User: I'm looking at a nanobody meant to bind a HicB-like antitoxin domain-containing protein from Companilactobacillus mishanensis. The sequence may be one domain of it. How does the starting design sit on it?

Target: MKAVYPVTMIKCDRDYSPYYINIPDFDFSFHAENIVDAMETARQNICKRIMKLNREGKVIPKSNSIIPTTYQSDIITLIDIDTDKYLNLPEKKRFKVMF
Starting nanobody: QVQLQESGGGLVQAGGSLTLSCAVSGLTLRIIAMGWFRQAPGKEREFVAAINSLSGRTYYTDSVKGRFTISRDNAKNTVFLQMNSLKPEDTAVYYCAAMLPRDNPDLRRLGEYNYWGQGTQVTVSS

Co-folded model of the target and the binder:
């Protein structure tokens, strides 16, 4: 499944993981070290959530390329995802830092 | 320090309207959400409405849907609660709250808000 979703980012005043990312279509947010890490982490988490919704037979948020004028952030971008590419990644790579 | 100051409370007849406002000062940290909570005498503080400051998405408790509207003025860091069709059960002290960045926030949850105003009294007469 291929889709796009808007994400918002703000830079917080802190030394570690200073970017705060919000993904409105999935009501999900996290901190990241830099913009590249933020984009990749967003892609992985969107794919993970889509696959969970699919397993549970729940409605998946439709692909959304619209950025409403109400968004207020330092960075607003579209993130493309491909769940088939996510499924082909080794499981250890996706969860290496777990413990 | 971030400070929140509510205004616009007062006495109003049932069926009437009020607009509450909440001014935020001390802008050193980015806030991600603003909320309104209320506390009637002898009851616990309950969620009324919230707005995601980044996306503008709004949330309401069921008893106020269609009657209350939360909005913000981005230029002035001010949040509003337009209250229409007021009922006696809306009588309470109304509190404004602000949330700092946190992972997977629940904007309805009182315990996730970091800053609180002093409250403004709303009294709806029958």
């Amino acid at each position: 499944m291929k889709a796009v979703y808007p994400v918002t980012m703000i830079k917080c005043d802190r030394d570690y993981s200073p970017y705060y990312i919000n993904i409105p279509d999935f009501d999900f947010s996290f901190h990241a070290e830099n913009i590249v890490d933020a984009m990749e982490t967003a892609r992985q988490n969107i794919c993970k959530r889509i696959m969970k919704l699919n397993r549970e037979g729940k409605v998946i948020p439709k692909s959304n390329s619209i950025i409403p004028t109400t968004y207020q952030s330092d960075i607003i971008t579209l993130i493309d995802i491909d769940t088939d590419k996510y499924l082909n990644l080794p499981e250890k790579k996706r969860f290496k830092v777990m413990f | 320090q971030v400070q929140l100051q509510e205004s616009g409370g007062g006495l109003v007849q049932a069926g009437g309207s009020l607009t509450l406002s909440c001014a935020v000062s001390g802008l050193t940290l980015r806030i991600i959400a603003m909320g309104w909570f209320r506390q009637a005498p002898g009851k616990e503080r309950e969620f009324v409405a919230a707005i995601n400051s980044l996306s503008g998405r709004t949330y309401y408790t069921d008893s106020v849907k269609g009657r209350f509207t939360i909005s913000r003025d981005n230029a002035k860091n001010t949040v509003f609660l337009q209250m229409n069709s007021l009922k006696p059960e809306d009588t309470a002290v109304y509190y404004c709250a602000a949330m700092l960045p946190r992972d997977n926030p629940d904007l309805r949850r009182l315990g996730e808000y970091n800053y609180w105003g002093q409250g403004t009294q709303v009294t709806v007469s029958s």

Expert: Its position is unsettled: the model gives no pose reliable enough to say which residues touch. Three loops, CDR1, CDR2 and CDR3, would normally do most of the gripping. Numbers here simply count along each chain, not by an antibody scheme. Structures and outcomes alike are inferred by computation; nothing has been measured.

User: Start in CDR2 with N52T. If we swap it in, does the binder hold on any differently?

Expert: N52 carries a polar amide, but its contacts can't be read from the starting pose. Yes, the prediction is that the binder loses hold, so the starting design stays the best so far. T52 has no dependable contacts either. Threonine is still polar but lacks the amide, which may matter here.

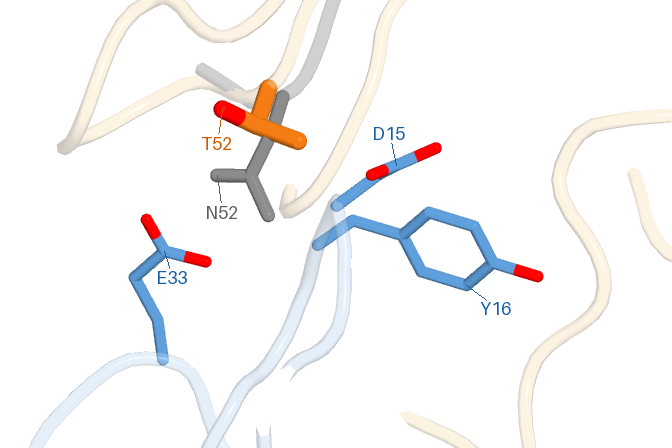
Close-up of N52T, with the old side chain gray, the new one orange and the target's D15, Y16 and E33 blue; the old binder is laid onto the new pose. These views use one predicted model apiece and draw its polar contacts as dashes; the description keeps to bonds found in a majority of the models.

User: Now imagine a version that differs from the best design so far only by R30D, in CDR1. How would its affinity compare?

Expert: R30 is long and positively charged, though what it touches is still unclear. Predicted affinity is lower, and the change is dropped. D30 comes with no trustworthy pose. The swap reverses the charge and shortens the side chain, so a plausible reading is that this spot prefers a positive group.

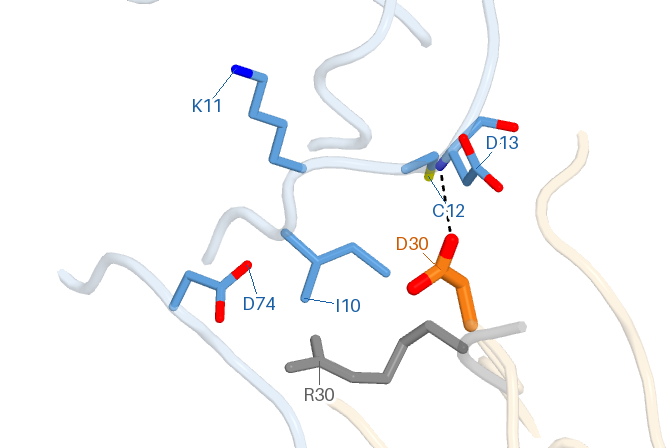
Close-up of R30D beside the target's I10, K11, C12, D13 and D74.

User: How does L54Y, in CDR2, stack up against the best design so far?

Expert: L54 is a compact, greasy side chain near the tip of CDR2, with no contacts we can trust yet. The variant is predicted to fall behind, so L54 stays. Y54 doesn't settle into a clear position. Tyrosine is bulkier and brings a hydroxyl, and either could be unwelcome.

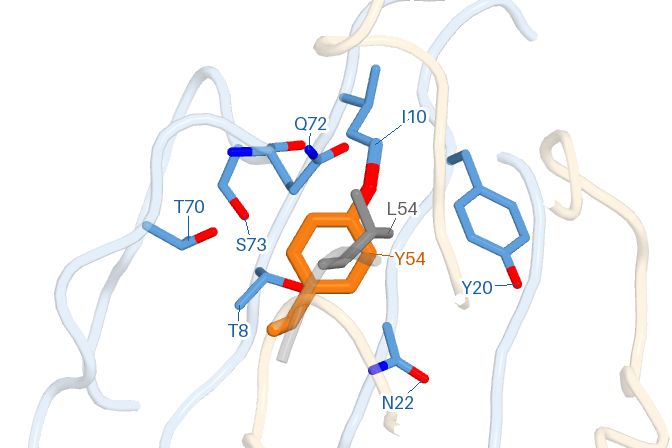
Close-up of L54Y with the target's T8, I10, Y20, N22, T70, Q72 and S73.

User: Back in CDR1, how would I32Y bind compared with the best design so far?

Expert: I32 is a branched, nonpolar residue whose partners are unresolved. With tyrosine there, binding is predicted to be weaker, and the starting design remains the reference. The new residue's contacts are unresolved too. The larger, partly polar ring may simply suit the spot less well than isoleucine.

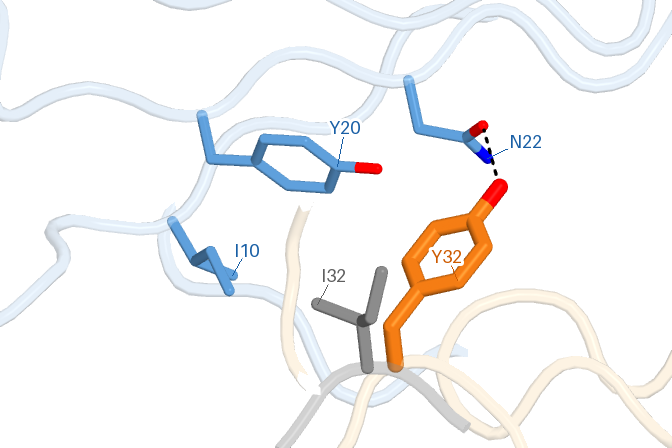
Close-up of I32Y with the target's I10, Y20 and N22.

User: Return to position 54, this time with L54N. How does it fare?

Expert: The leucine being replaced still has no readable contacts. The asparagine variant is expected to fare worse, and it isn't kept. No reliable pose emerges for N54. Asparagine is close to leucine in size but polar, which hints that the position values greasiness.

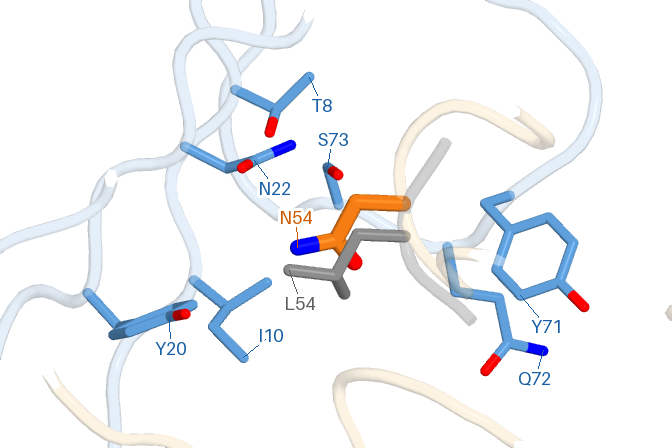
Close-up of L54N with the target's T8, I10, Y20, N22, Y71, Q72 and S73.

User: Next door is S55. If we swap in S55R, does the binder hold on any differently?

Expert: S55 is small and polar, also in CDR2, and its role is not yet visible. Yes, the binder is predicted to lose hold, so serine stays. R55 can't be placed with any certainty. Arginine adds both length and positive charge, and one or both may be a poor match.

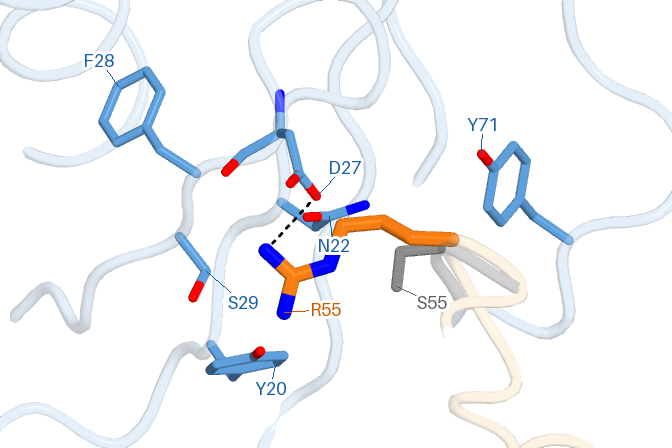
Close-up of S55R with the target's Y20, N22, D27, F28, S29 and Y71, the old binder laid onto the new pose.

User: Over to CDR3. Suppose the only difference is P101L. How would the affinity compare?

Expert: P101 is a proline, whose ring restrains the backbone; its contacts are unknown at this stage. The computed affinity is lower, and the proline is retained. L101 has no clear pose. Leucine is also nonpolar, so losing the proline's rigidity is one possible cause.

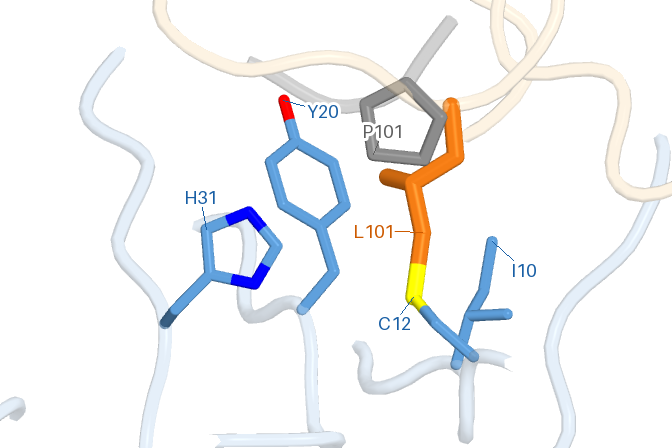
Close-up of P101L with the target's I10, C12, Y20 and H31.

User: And the other proline in that loop: how does P105T stack up?

Expert: P105 sits further along CDR3, again without contacts we can read. The model puts the variant roughly level with the best design so far. That is no reason to adopt it, so P105 stays. T105 remains unplaced as well. Apparently this position tolerates exchanging a rigid nonpolar residue for a small polar one.

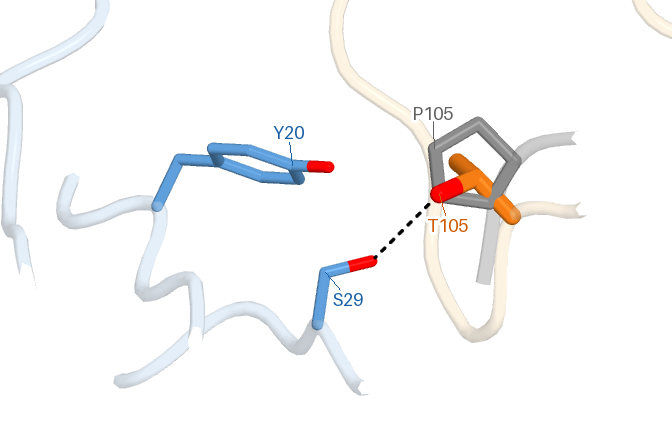
Close-up of P105T with the target's Y20 and S29.

User: I32L looks like a gentle change, one greasy residue for another. How does it bind by comparison?

Expert: The isoleucine's contacts are still uncertain. Even so, the leucine version is predicted to bind more weakly, and I32 is kept. L32 has no dependable pose. The two side chains have the same atoms in a different branching pattern, so shape, not just greasiness, may count at this position.

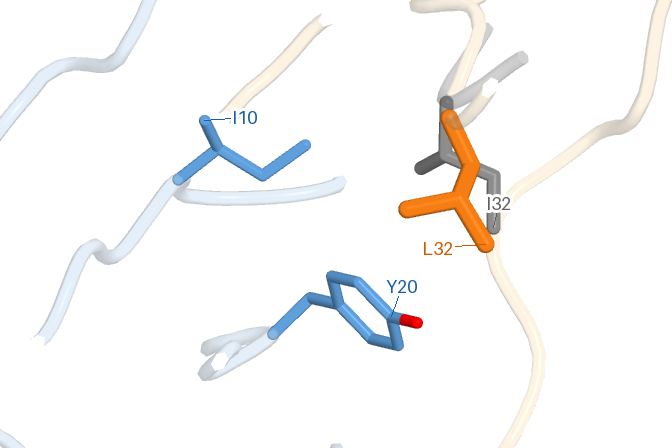
Close-up of I32L with the target's I10 and Y20.

User: Try position 54 once more, with L54R. How does that fare?

Expert: L54 is the same unplaced leucine as before. Arginine is predicted to fare worse there, so the starting design is still the best so far. R54 gives no readable contacts. A long, charged side chain is very unlike leucine, and this agrees with the tyrosine and asparagine results: a compact, nonpolar group seems to be preferred.

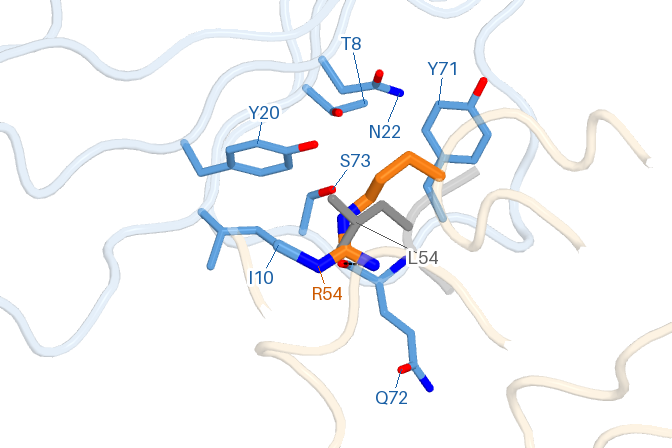
Close-up of L54R with the target's T8, I10, Y20, N22, Y71, Q72 and S73.

User: What about a big aromatic at 52? Does N52W change the hold?

Expert: N52 has yet to show a defined partner. Yes, the change is predicted to loosen the hold, and asparagine stays. W52 has no settled position. Tryptophan is much larger than threonine, yet both variants fall short; what they share is the loss of the amide.

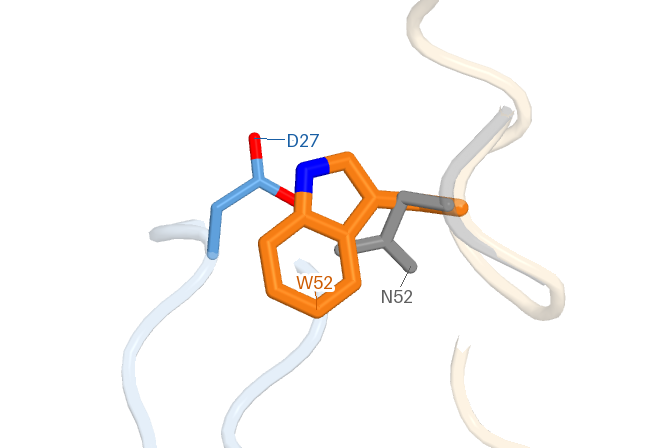
Close-up of N52W with the target's D27, the old binder laid onto the new pose.

User: Back to CDR3 with R102L. How would the affinity compare?

Expert: R102 is long and charged, and its contacts are unresolved in the starting pose. Predicted affinity is higher, so R102L is carried forward. A contact can now be read: the backbone of L102 hydrogen-bonds to the target's Y20. Since the side chain doesn't make that bond, it can't be the whole explanation. Removing a charge that sat badly is one possibility.

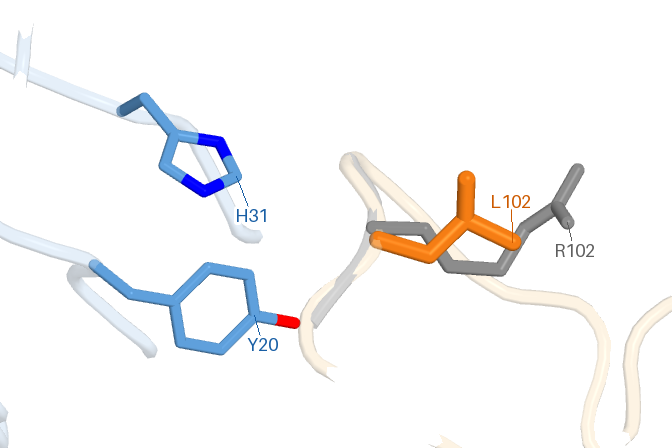
Close-up of R102L with the target's Y20 and H31.

User: With R102L in place, how does S55G stack up?

Expert: The interface can now be read. S55 lies against the target's P24 and Y71, and its backbone hydrogen-bonds to T70. The glycine variant is predicted to fall behind, so it isn't kept. G55 loses the clear pose altogether. Glycine has no side chain to rest on P24 and Y71, and it makes the loop more flexible.

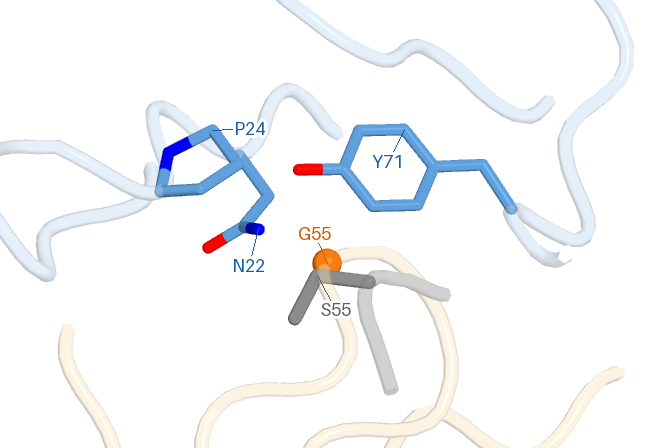
Close-up of S55G with the target's N22, P24 and Y71.

User: Same position, but an acid: S55D. How does it bind compared with the best design so far?

Expert: The serine it replaces has the P24, Y71 and T70 contacts just described. The aspartate variant is predicted to bind far more tightly, and it becomes the best so far. D55 hydrogen-bonds to the target's N22 and lies against P24 and P68. Elsewhere, the binder's R30 gains hydrogen bonds to the backbone of K11 and Q72, and I51 now meets Y71. In exchange, L54 loses a backbone bond with Q72, and R57 and Y59 let go of D27. A polar, charged group that can reach N22 is a likely part of the gain, but the whole loop has shifted too.

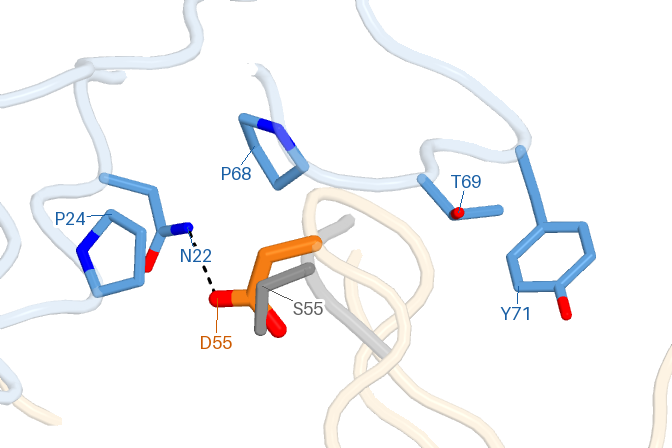
Close-up of S55D with the target's N22, P24, P68, T69 and Y71.

User: Now D103S in CDR3, on top of those two. How does it fare?

Expert: D103 is busy: it packs against the target's F30 and hydrogen-bonds to both the backbone and the side chain of H31. The serine variant is predicted to fare worse, so D103 stays. S103 keeps only the bond to the H31 side chain. Serine is shorter and uncharged, which probably explains the thinner set of contacts.

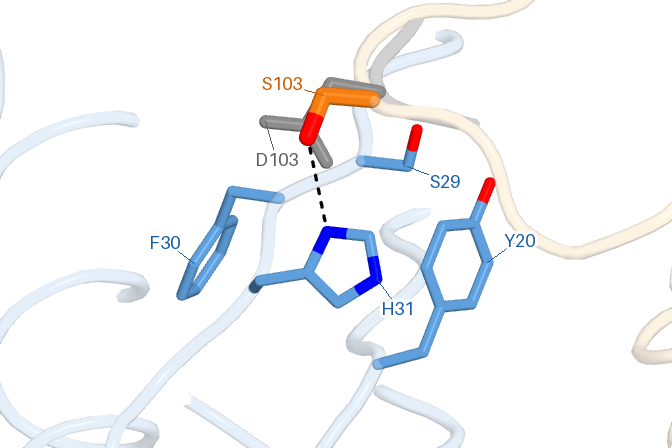
Close-up of D103S with the target's Y20, S29, F30 and H31.

User: And D106N, a little further along? Does the hold change?

Expert: D106 makes no lasting contact with the target. Not really; the predicted hold is about the same, and the best design so far is unchanged. N106 makes no lasting contact either. Taking away a charge that faces no partner would be expected to matter little.

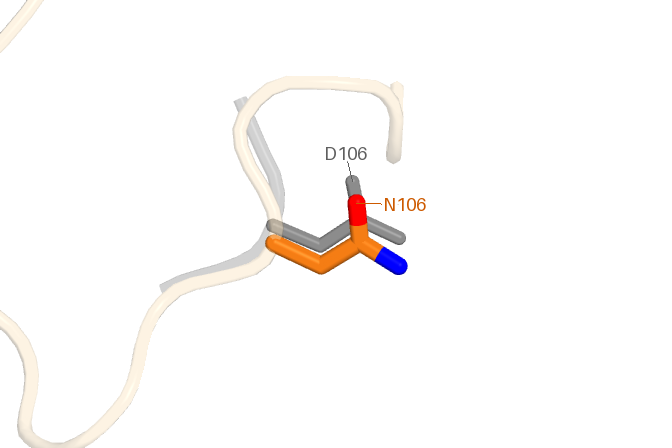
Close-up of D106N, with no target residue near enough to be drawn.

User: One more at position 54, now that it can be seen: L54F. How would the affinity compare?

Expert: L54 nestles among the target's I10, Y20, N22 and Q72, while its backbone hydrogen-bonds to T70 and S73. Predicted affinity is far lower with phenylalanine, so leucine stays. F54 leaves no clear pose. Phenylalanine is nonpolar as well, so its larger, flat ring is the likelier problem.

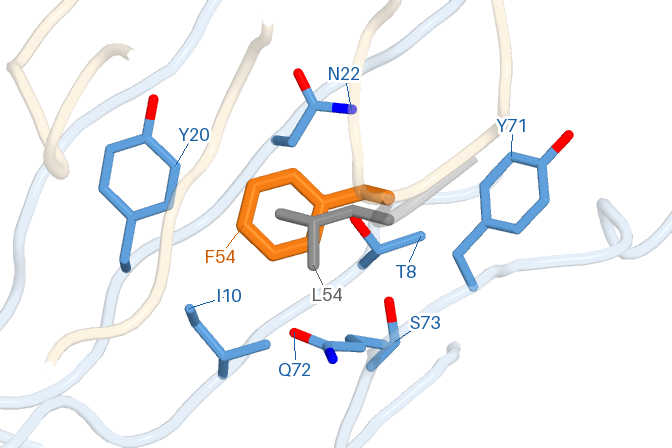
Close-up of L54F with the target's T8, I10, Y20, N22, Y71, Q72 and S73.

User: Then its neighbor, S53M. How does that stack up?

Expert: S53 shares backbone hydrogen bonds with the target's Y71 and Q72 and rests against Q72. The methionine variant is predicted to come out far ahead, and it is carried forward. Yet M53 itself has only a marginal contact with Q72. The gains are next door: L54 recovers its backbone bond with Q72, while D55 adds a backbone bond to T70 and packing on Y71. R30 loses its bonds to K11 and Q72, and I51 leaves Y71. The loop seems to sit differently, but these contacts don't show why methionine would cause that.

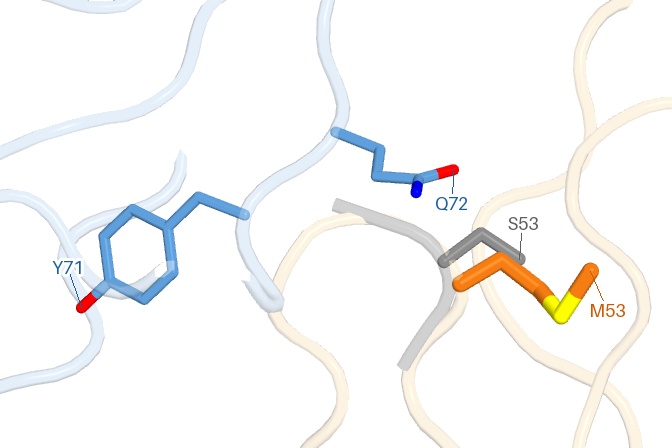
Close-up of S53M with the target's Y71 and Q72.

User: So which design ends up best?

Expert: The one carrying R102L+S55D+S53M. It is predicted to be far better than the start, and its pose is now a confident one, though whether it really binds is unknown.

Final nanobody: QVQLQESGGGLVQAGGSLTLSCAVSGLTLRIIAMGWFRQAPGKEREFVAAINMLDGRTYYTDSVKGRFTISRDNAKNTVFLQMNSLKPEDTAVYYCAAMLPLDNPDLRRLGEYNYWGQGTQVTVSS

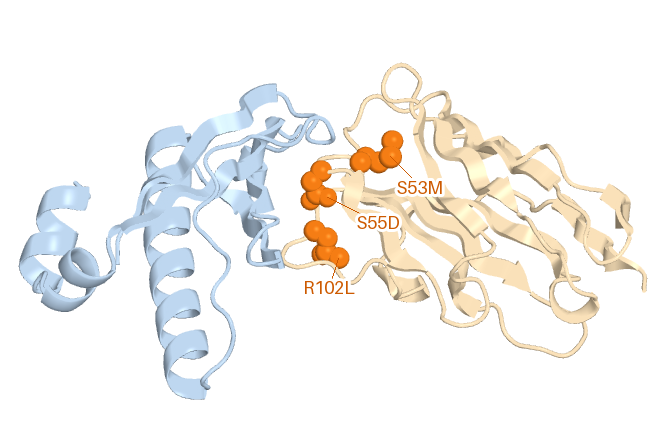
The whole final complex, with the target pale blue, the binder pale orange and the side chains that differ from the start shown as orange spheres.

User: What does this target want from a binder, then?

Expert: The predictions favor three things.

First, a compact, greasy side chain at 54, set against the target's Y20. Tyrosine, asparagine, arginine and phenylalanine all lose there, so avoid polarity, charge and aromatic bulk. I32 also meets Y20, and neither tyrosine nor leucine replaces it well. P101 touches C12 and Y20, and leucine is a poorer choice there.

Second, charge and polarity matched to the target's own. In the final pose, the binder's R30 pairs with D74 and its R57 with D27, so positive groups suit those spots; R30D fits that picture. At 55, aspartate reaches N22, whereas arginine and glycine both fall short. At 103, aspartate holds H31 better than serine does.

Third, backbone contacts along the target's edges. L54 and D55 bond to Q72 and T70, L102 to Y20, and N104 to S29. Framework residues R72 and N74 add side-chain bonds around T70 and Q72.

Some lessons are looser. Leucine is favored over arginine at 102 and methionine over serine at 53, but each rests on a single comparison, and the contacts don't fully explain either. N52 is best left alone, for reasons that remain unclear. Positions 105 and 106 look tolerant, so changes there promise little.